The target is the XisI protein from Cyanobacteriota: MDNVDRYSNLIKQLLQEYASYKSLNKDIERQFVCDTKNHHYQIVNMGWQNKIRVYGCTLHLDIKDGKIWIQHNTTEIEIAEKLVNLGVPKHDIVIGFHSPFKRKFTEYAVN

The starting design is a minibinder of 90 residues: GVKIRMGLLLIEQEGGYIFVAAIQVGKAEYQIIIHVENELSEDQIQSVRKLAARLAKEVAAAAVKAGKYRKKYRKRIEIKMRVPPEEEEQ

The two are predicted to dock like this:
């Protein structure tokens, strides 16, 4: 199994597990939406907080050039740390929501 | 032991954001609600997310230490702020 397949399986396992866990707000649903061909993996929240519509992507991971890109994370999950604990080397993780300048000051890959 | 769960919710609104960090400590629930009254960059959104999560964890730790988790209870802590613009990177 090459690293892309291994990373895809890790991401699917993590995001499926997170989507299955009940939200503290019962009126908000989590959906795991993915494209395993092009390696786009998302959690989308939808529902209501009081009278306010809640709809949007809360977690978005890509696999690009053999690396996991964390493109967006407004969840409570420390996703980069979870990936490292599952055996993904830090040089295969890119914090995509940081500018390339800011990535230089992390433990993770710039690209 | 005491069961602790956290959830985080971002609500985008015209001219700002609402970050809701909810943390359940036993039978009690605490919410840290941060109203940001200006537009944010993606990096700034991540910074406020981390702040909200950290504040919720601190509230949970205090609730555990004080024994304030045994009965059904909800408490909201609301914060209003503006975040200064980021300087341009080179």
């Amino acid at each position: 199994m090459d690293n892309v397949d291994r990373y895809s399986n890790l991401i699917k396992q993590l995001l499926q597990e997170y989507a299955s866990y009940k939200s503290l707000n019962k009126d908000i649903e989590r959906q795991f939406v993915c494209d395993t061909k092009n390696h786009h993996y998302q959690i989308v929240n939808m529902g209501w907080q009081n009278k306010i519509r809640v709809y949007g992507c809360t977690l978005h991971l890509d696999i690009k050039d053999g690396k996991i890109w964390i493109q967006h994370n407004t969840t409570e999950i420390e996703i980069a740390e979870k990936l490292v604990n599952l055996g993904v080397p830090k040089h295969d993780i890119v914090i995509g929501f940081h500018s390339p300048f800011k990535r230089k000051f992390t433990e993770y890959a710039v690209n | 032991g005491v069961k602790i769960r956290m959830g985080l919710l971002l609500i985008e609104q015209e001219g700002g954001y609402i970050f809701v960090a909810a943390i359940q400590v036993g039978k009690a629930e605490y919410q840290i609600i941060i109203h940001v009254e200006n537009e944010l960059s993606e990096d700034q959104i991540q910074s406020v997310r981390k702040l909200a999560a950290r504040l919720a964890k601190e509230v949970a730790a205090a609730a555990v230490k004080a024994g304030k988790y045994r009965k059904k209870y909800r408490k909201r802590i609301e914060i209003k702020m503006r975040v200064p613009p980021e300087e341009e990177e080179q």

The site is formed mostly by target loops. The binder's first strand lies against target L24, Q49, I52, V54, T74 and E76, with a backbone hydrogen bond from binder L8 to target E76. The binder's first helix meets target H72 to T75, F97, H98 and K102, and its acidic tail reaches target S99, F101 and K102. The structures and the effects on binding described here are a model's plausible guesses, computed rather than measured.

The first trial is E86Q, in the binder's tail, where the glutamate forms a salt bridge with target K102. Adding this mutation should make binding no different. The neutral glutamine has no lasting contact with the target, and binder E89 also slips off target F101. These tail contacts appear to contribute little, and the starting design is retained.

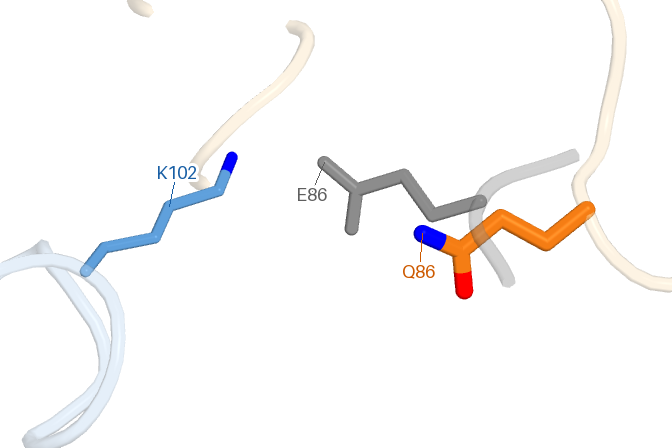
E86Q beside target K102, with the old side chain in gray, the new one in orange and the target in blue. These views use one predicted model apiece and draw its polar contacts as dashes; only those that persist from model to model count as bonds in the text.

On the first strand, M6Q replaces a methionine that rests against target E76. With this change, predicted affinity holds steady. Glutamine leans on E76 as methionine does, so the contact seems not to need a hydrophobic side chain. The salt bridge from binder E86 to target K102 is lost, and the mutation is not kept.

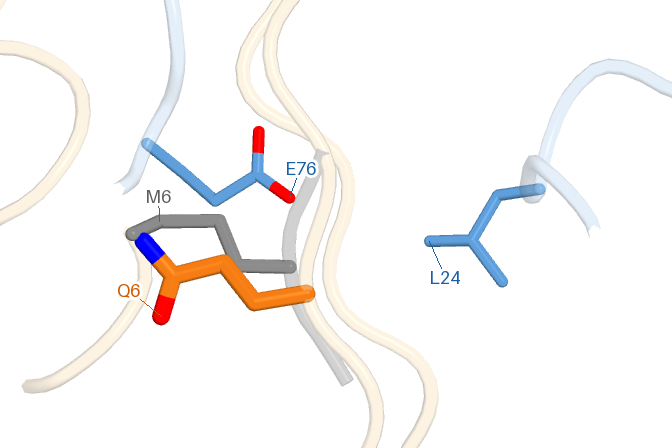
M6Q with target L24 and E76.

E89D shortens a tail residue that hydrogen-bonds to target S99 and lies against F101 and K102. According to the prediction, the variant binds about as well as the starting design. Aspartate keeps the charge but only grazes F101, which again suggests that the tail supplies little binding energy. E89 stays.

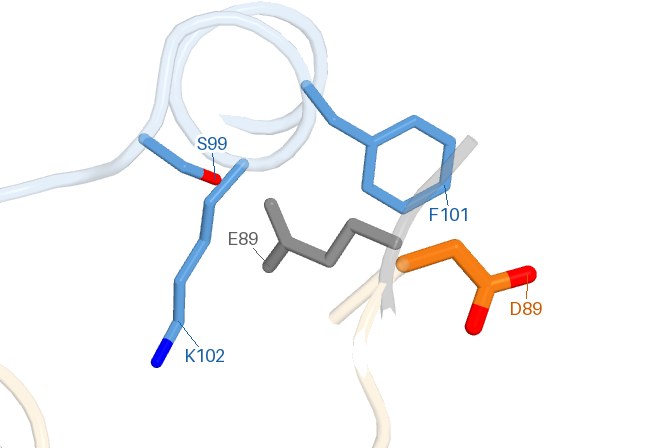
E89D with target S99, F101 and K102.

L9R puts arginine in place of a first-strand leucine that touches target Q49 and V54. The expected effect is reduced engagement of the target. The arginine cannot be placed reliably, so its contacts offer no explanation. A long, charged side chain may be hard to accommodate here, and leucine is retained.

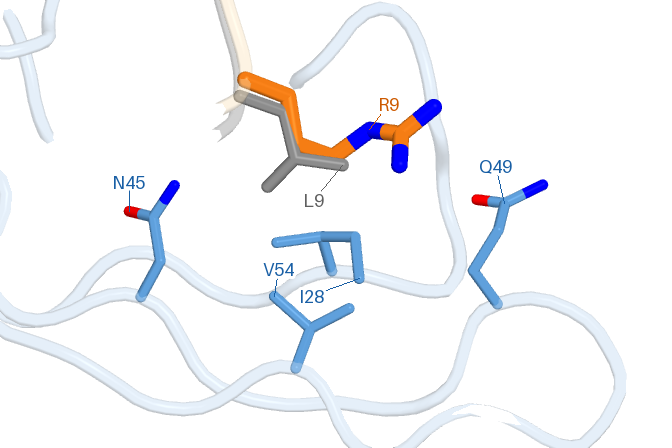
L9R with target I28, N45, Q49 and V54.

On the second strand, Q24E gives a negative charge to a residue that just brushes target L24. In the modelled complex, this is an affinity-neutral change. The glutamate settles against L24, and binder I11 gains contact with target V54, but the added packing is apparently too minor to matter. The mutation is set aside.

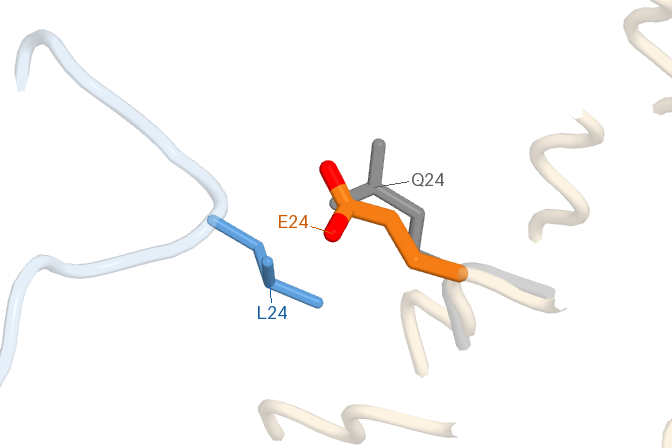
Binder Q24E with target L24.

G7E adds a side chain to the first strand, where glycine makes only glancing contact with target L24 and E76. The mutation is predicted to leave the binder holding the target far more tightly. The glutamate forms a salt bridge with target R30, hydrogen-bonds to S23 and the backbone of L24, and fits against S23, L24 and E76. Binder L8 also gains contact with target T75.

The likely reason is that E7 fills vacant space with a group that suits the polar partners around it. This seems to outweigh a closer approach of binder R5 to the like-charged target R30, along with the loss of contacts from binder L9 to target V54 and from binder E86 to target K102. The G7E variant becomes the best design so far.

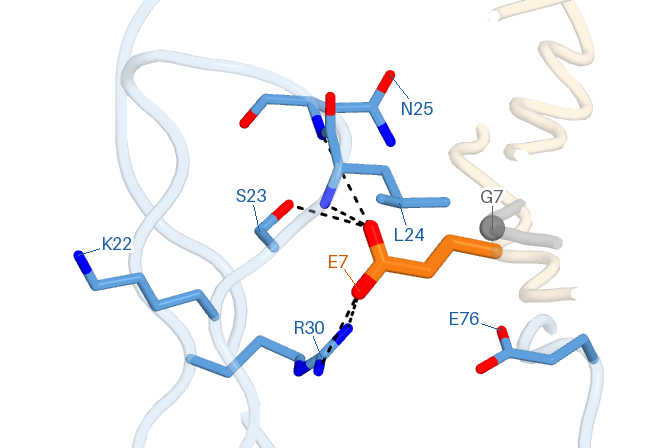
G7E with target S23, L24, R30 and E76.

E7L exchanges that glutamate, with its bonds to target S23, L24 and R30, for a hydrocarbon side chain of similar size. The mutation is expected to make binding weaker. Leucine touches target L24 and N25, but its side chain can form neither hydrogen bonds nor a salt bridge, and binder A22 loses contact with target L24. Bulk alone appears unable to replace the polar bonds, so E7 stays.

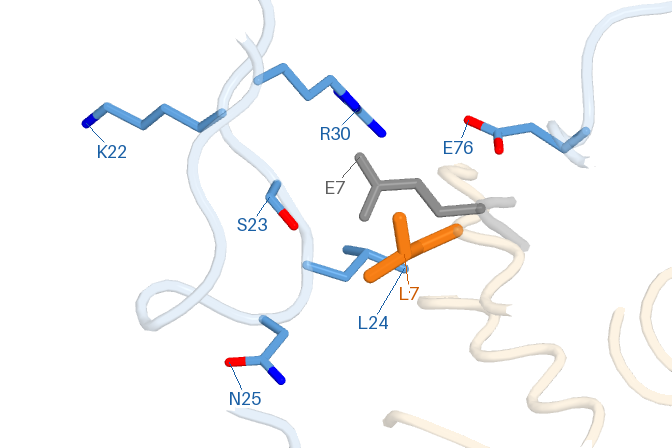
E7L with target S23, L24, N25 and R30.

In the design carrying G7E, binder L9 lies against target N25 and Q49. When L9Q makes this position polar, computed affinity is about unchanged. Glutamine rests on target I28 and V54 and hydrogen-bonds to N45, plausibly trading one set of contacts for another of similar worth. The best design so far keeps its leucine.

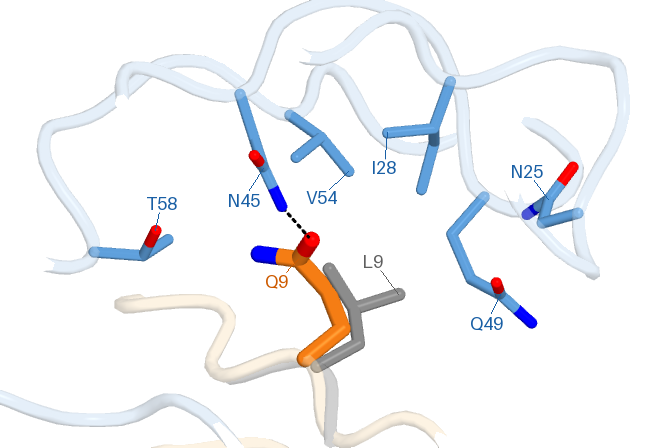
L9Q with target N25, I28, N45, Q49 and V54.

M6L substitutes a branched side chain for the methionine lying on target E76. According to the prediction, this variant binds no differently from the best design so far. Leucine preserves the contact with E76, while binder L9 parts from target N25 and Q49 at no evident cost. Position 6 again looks tolerant, and methionine remains.

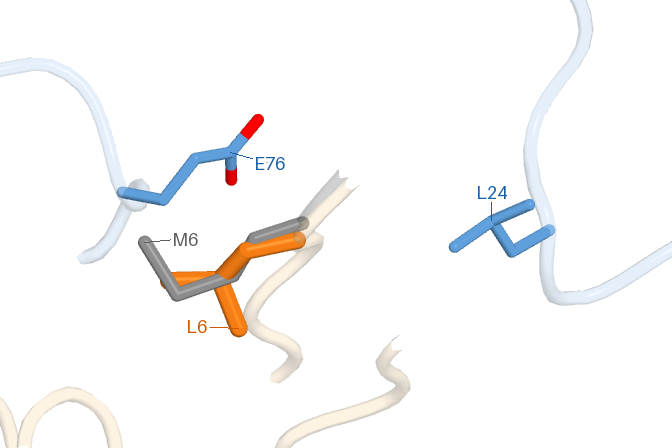
M6L with target L24 and E76.

On the first helix, D43K reverses the charge of an aspartate that sits against target K102. The predicted effect on target engagement is a reduction. The new lysine hardly reaches K102, and binder L9 loses contact with target Q49. Repulsion between the lysines, where opposite charges previously met, is a likely cause. D43 is retained.

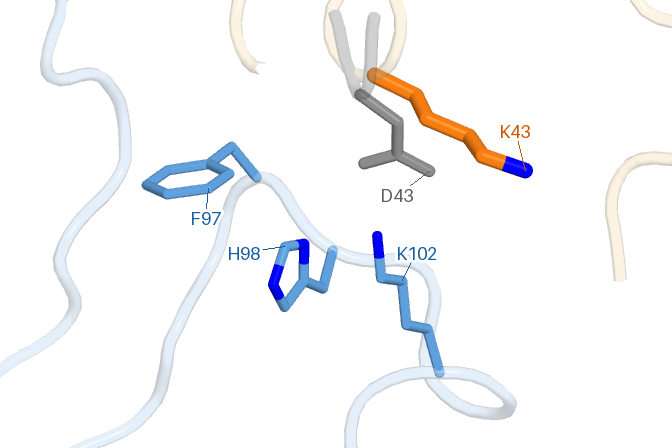
D43K with target F97, H98 and K102.

A22L enlarges a second-strand alanine that touches target L24. For the modelled complex, this is an affinity-enhancing change. Leucine covers both L24 and N25 of the target, and packing is gained between binder E7 and target R30, binder I11 and target I52, and binder V20 and target Q49. Binder L9 leaves target N25 and Q49, and binder E42 loses its hydrogen bond to target H72. A fuller fit against the target loops probably outweighs these losses, and A22L joins G7E in the best design so far.

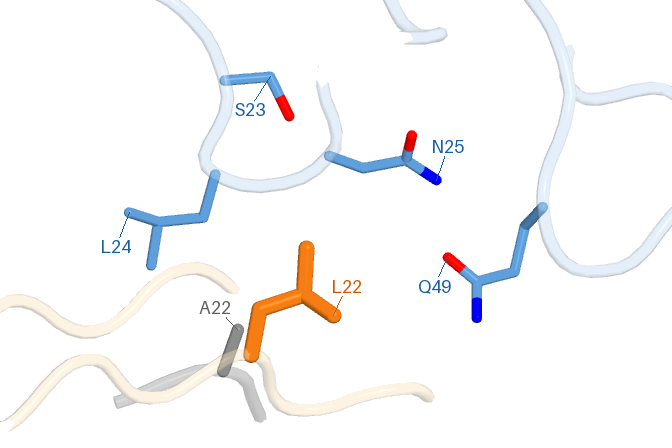
A22L with target S23, L24, N25 and Q49.

L9Q is now tried in the presence of L22, with binder L9 resting on target I28. This time the prediction has the binder holding the target less tightly. Glutamine only skims target S23, N25, I28 and Q49 and makes no hydrogen bond to N45. Binder I11 loses contact with target I52, and binder V20 and Q31 both let go of target Q49.

The same mutation can thus have different effects in different surroundings. L22 may reshape the local fit so that glutamine no longer finds a compensating polar partner. L9 stays.

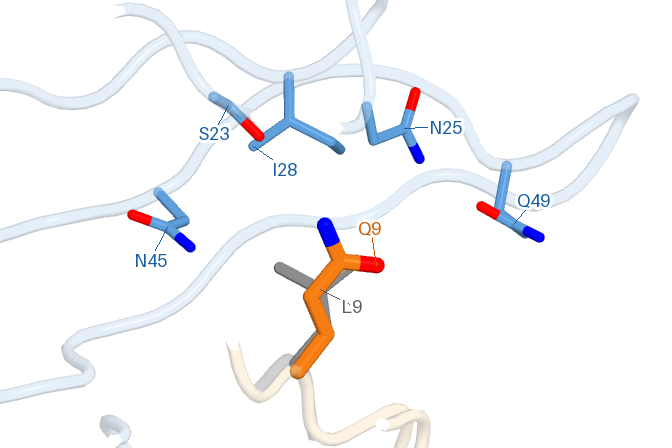
L9Q with target S23, N25, I28, N45 and Q49.

M6I alters a methionine that now makes only light contact with target L24 and E76. Adding it is expected to make no real difference to binding. Isoleucine generally suits a strand, but here it merely grazes E76, consistent with a position at the margin of the interface. The mutation is not carried forward.

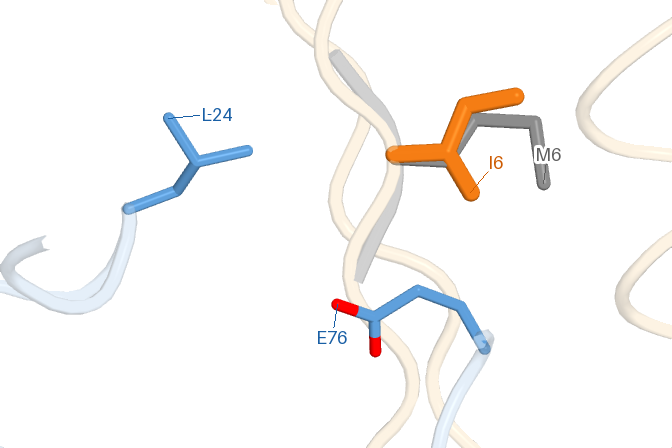
M6I with target L24 and E76.

On the binder's fourth strand, R76V removes an arginine that brushes target N50. The modified binder's predicted affinity stays level. Valine makes no persistent contact with the target, and the arginine presumably offers little to lose. The best design so far is unchanged.

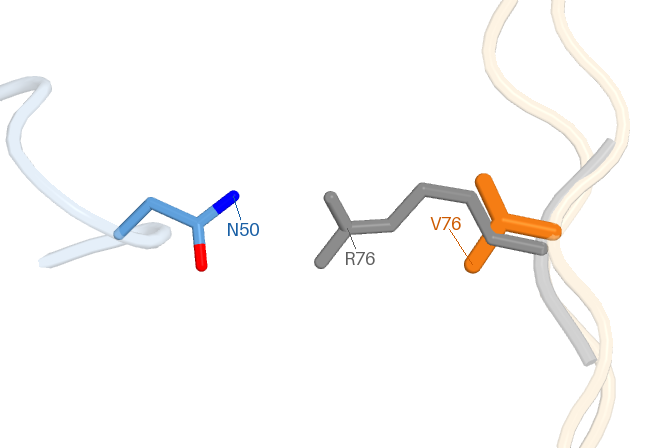
Binder R76V with target N50.

E7N places a shorter, neutral amide where glutamate pairs with target R30 and hydrogen-bonds to S23 and the L24 backbone. According to the prediction, the variant binds worse than the best design so far. Asparagine hydrogen-bonds to target S23, R30, E76 and the L24 backbone, but the salt bridge is gone, and binder V20 and Q31 lose their contacts with target Q49.

Restored bonds from binder E42 to target H72 and from binder E86 to target K102 do not make up the difference. Taken with E7L, the result suggests that glutamate's charge and reach matter beyond hydrogen bonding alone. E7 is kept.

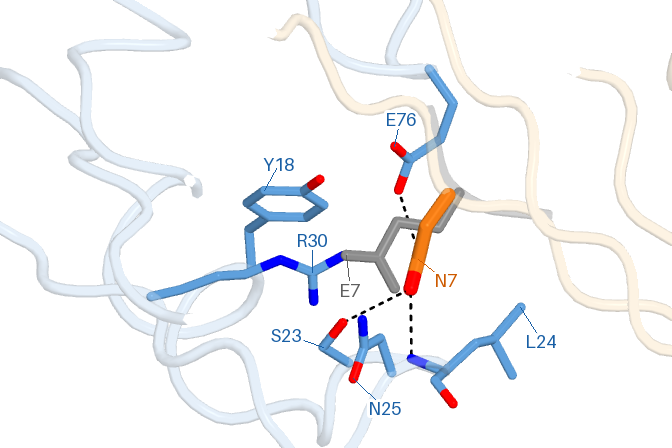
E7N with target S23, L24, R30 and E76.

A53I enlarges an alanine on the first helix that has no stable contact with the target. The computed effect is improved engagement relative to the best design so far. Isoleucine reaches target E76, while binder R49, a helical turn away, gains packing against target N73 and a hydrogen bond to the backbone of I77. The larger side chain probably closes a gap between the helix and this target loop, where even a glutamate offers nonpolar carbons to rest on. A53I is carried forward.

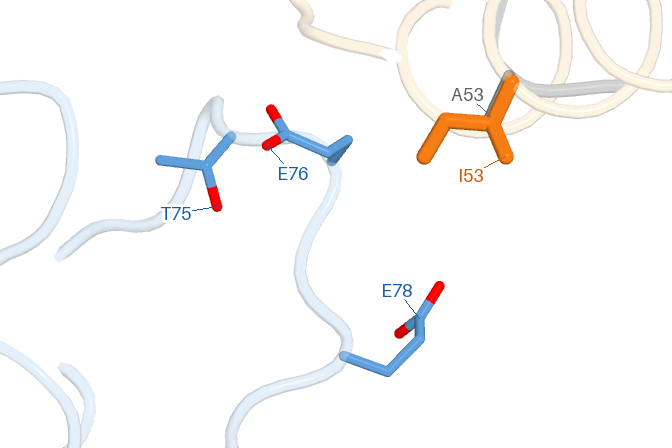
A53I with target T75, E76 and E78.

The best design overall carries G7E+A22L+A53I and is predicted to bind far better than the start, with a confidently modelled interface: GVKIRMELLLIEQEGGYIFVALIQVGKAEYQIIIHVENELSEDQIQSVRKLAIRLAKEVAAAAVKAGKYRKKYRKRIEIKMRVPPEEEEQ

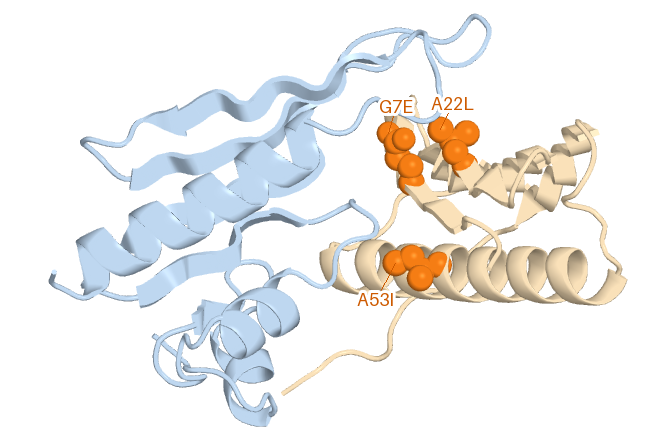
The whole final complex, with the target in pale blue, the binder in pale orange and the side chains of G7E+A22L+A53I as orange spheres.

The predictions favor a binder that engages both the target loop around L24 and the one around E76. Between them, binder position 7 does best with glutamate, which pairs with target R30 and hydrogen-bonds to S23 and the L24 backbone. Larger hydrophobic side chains are preferred to alanine on either side: leucine at binder position 22, against target L24 and N25, and isoleucine at position 53, against target E76.

Binder L8, L10, I11 and V20 provide further nonpolar packing, and Q46 and R49 bond to the target backbone, although no trial tests these positions directly. Binder position 43 favors aspartate over lysine beside target K102, and leucine is the most dependable residue tried at position 9.

The predictions argue against glycine, leucine or asparagine at binder position 7, lysine at 43, and arginine at 9, as well as glutamine at 9 once L22 is present. Binder positions 6, 24, 76, 86 and 89 accept the substitutions tried with little change in predicted affinity.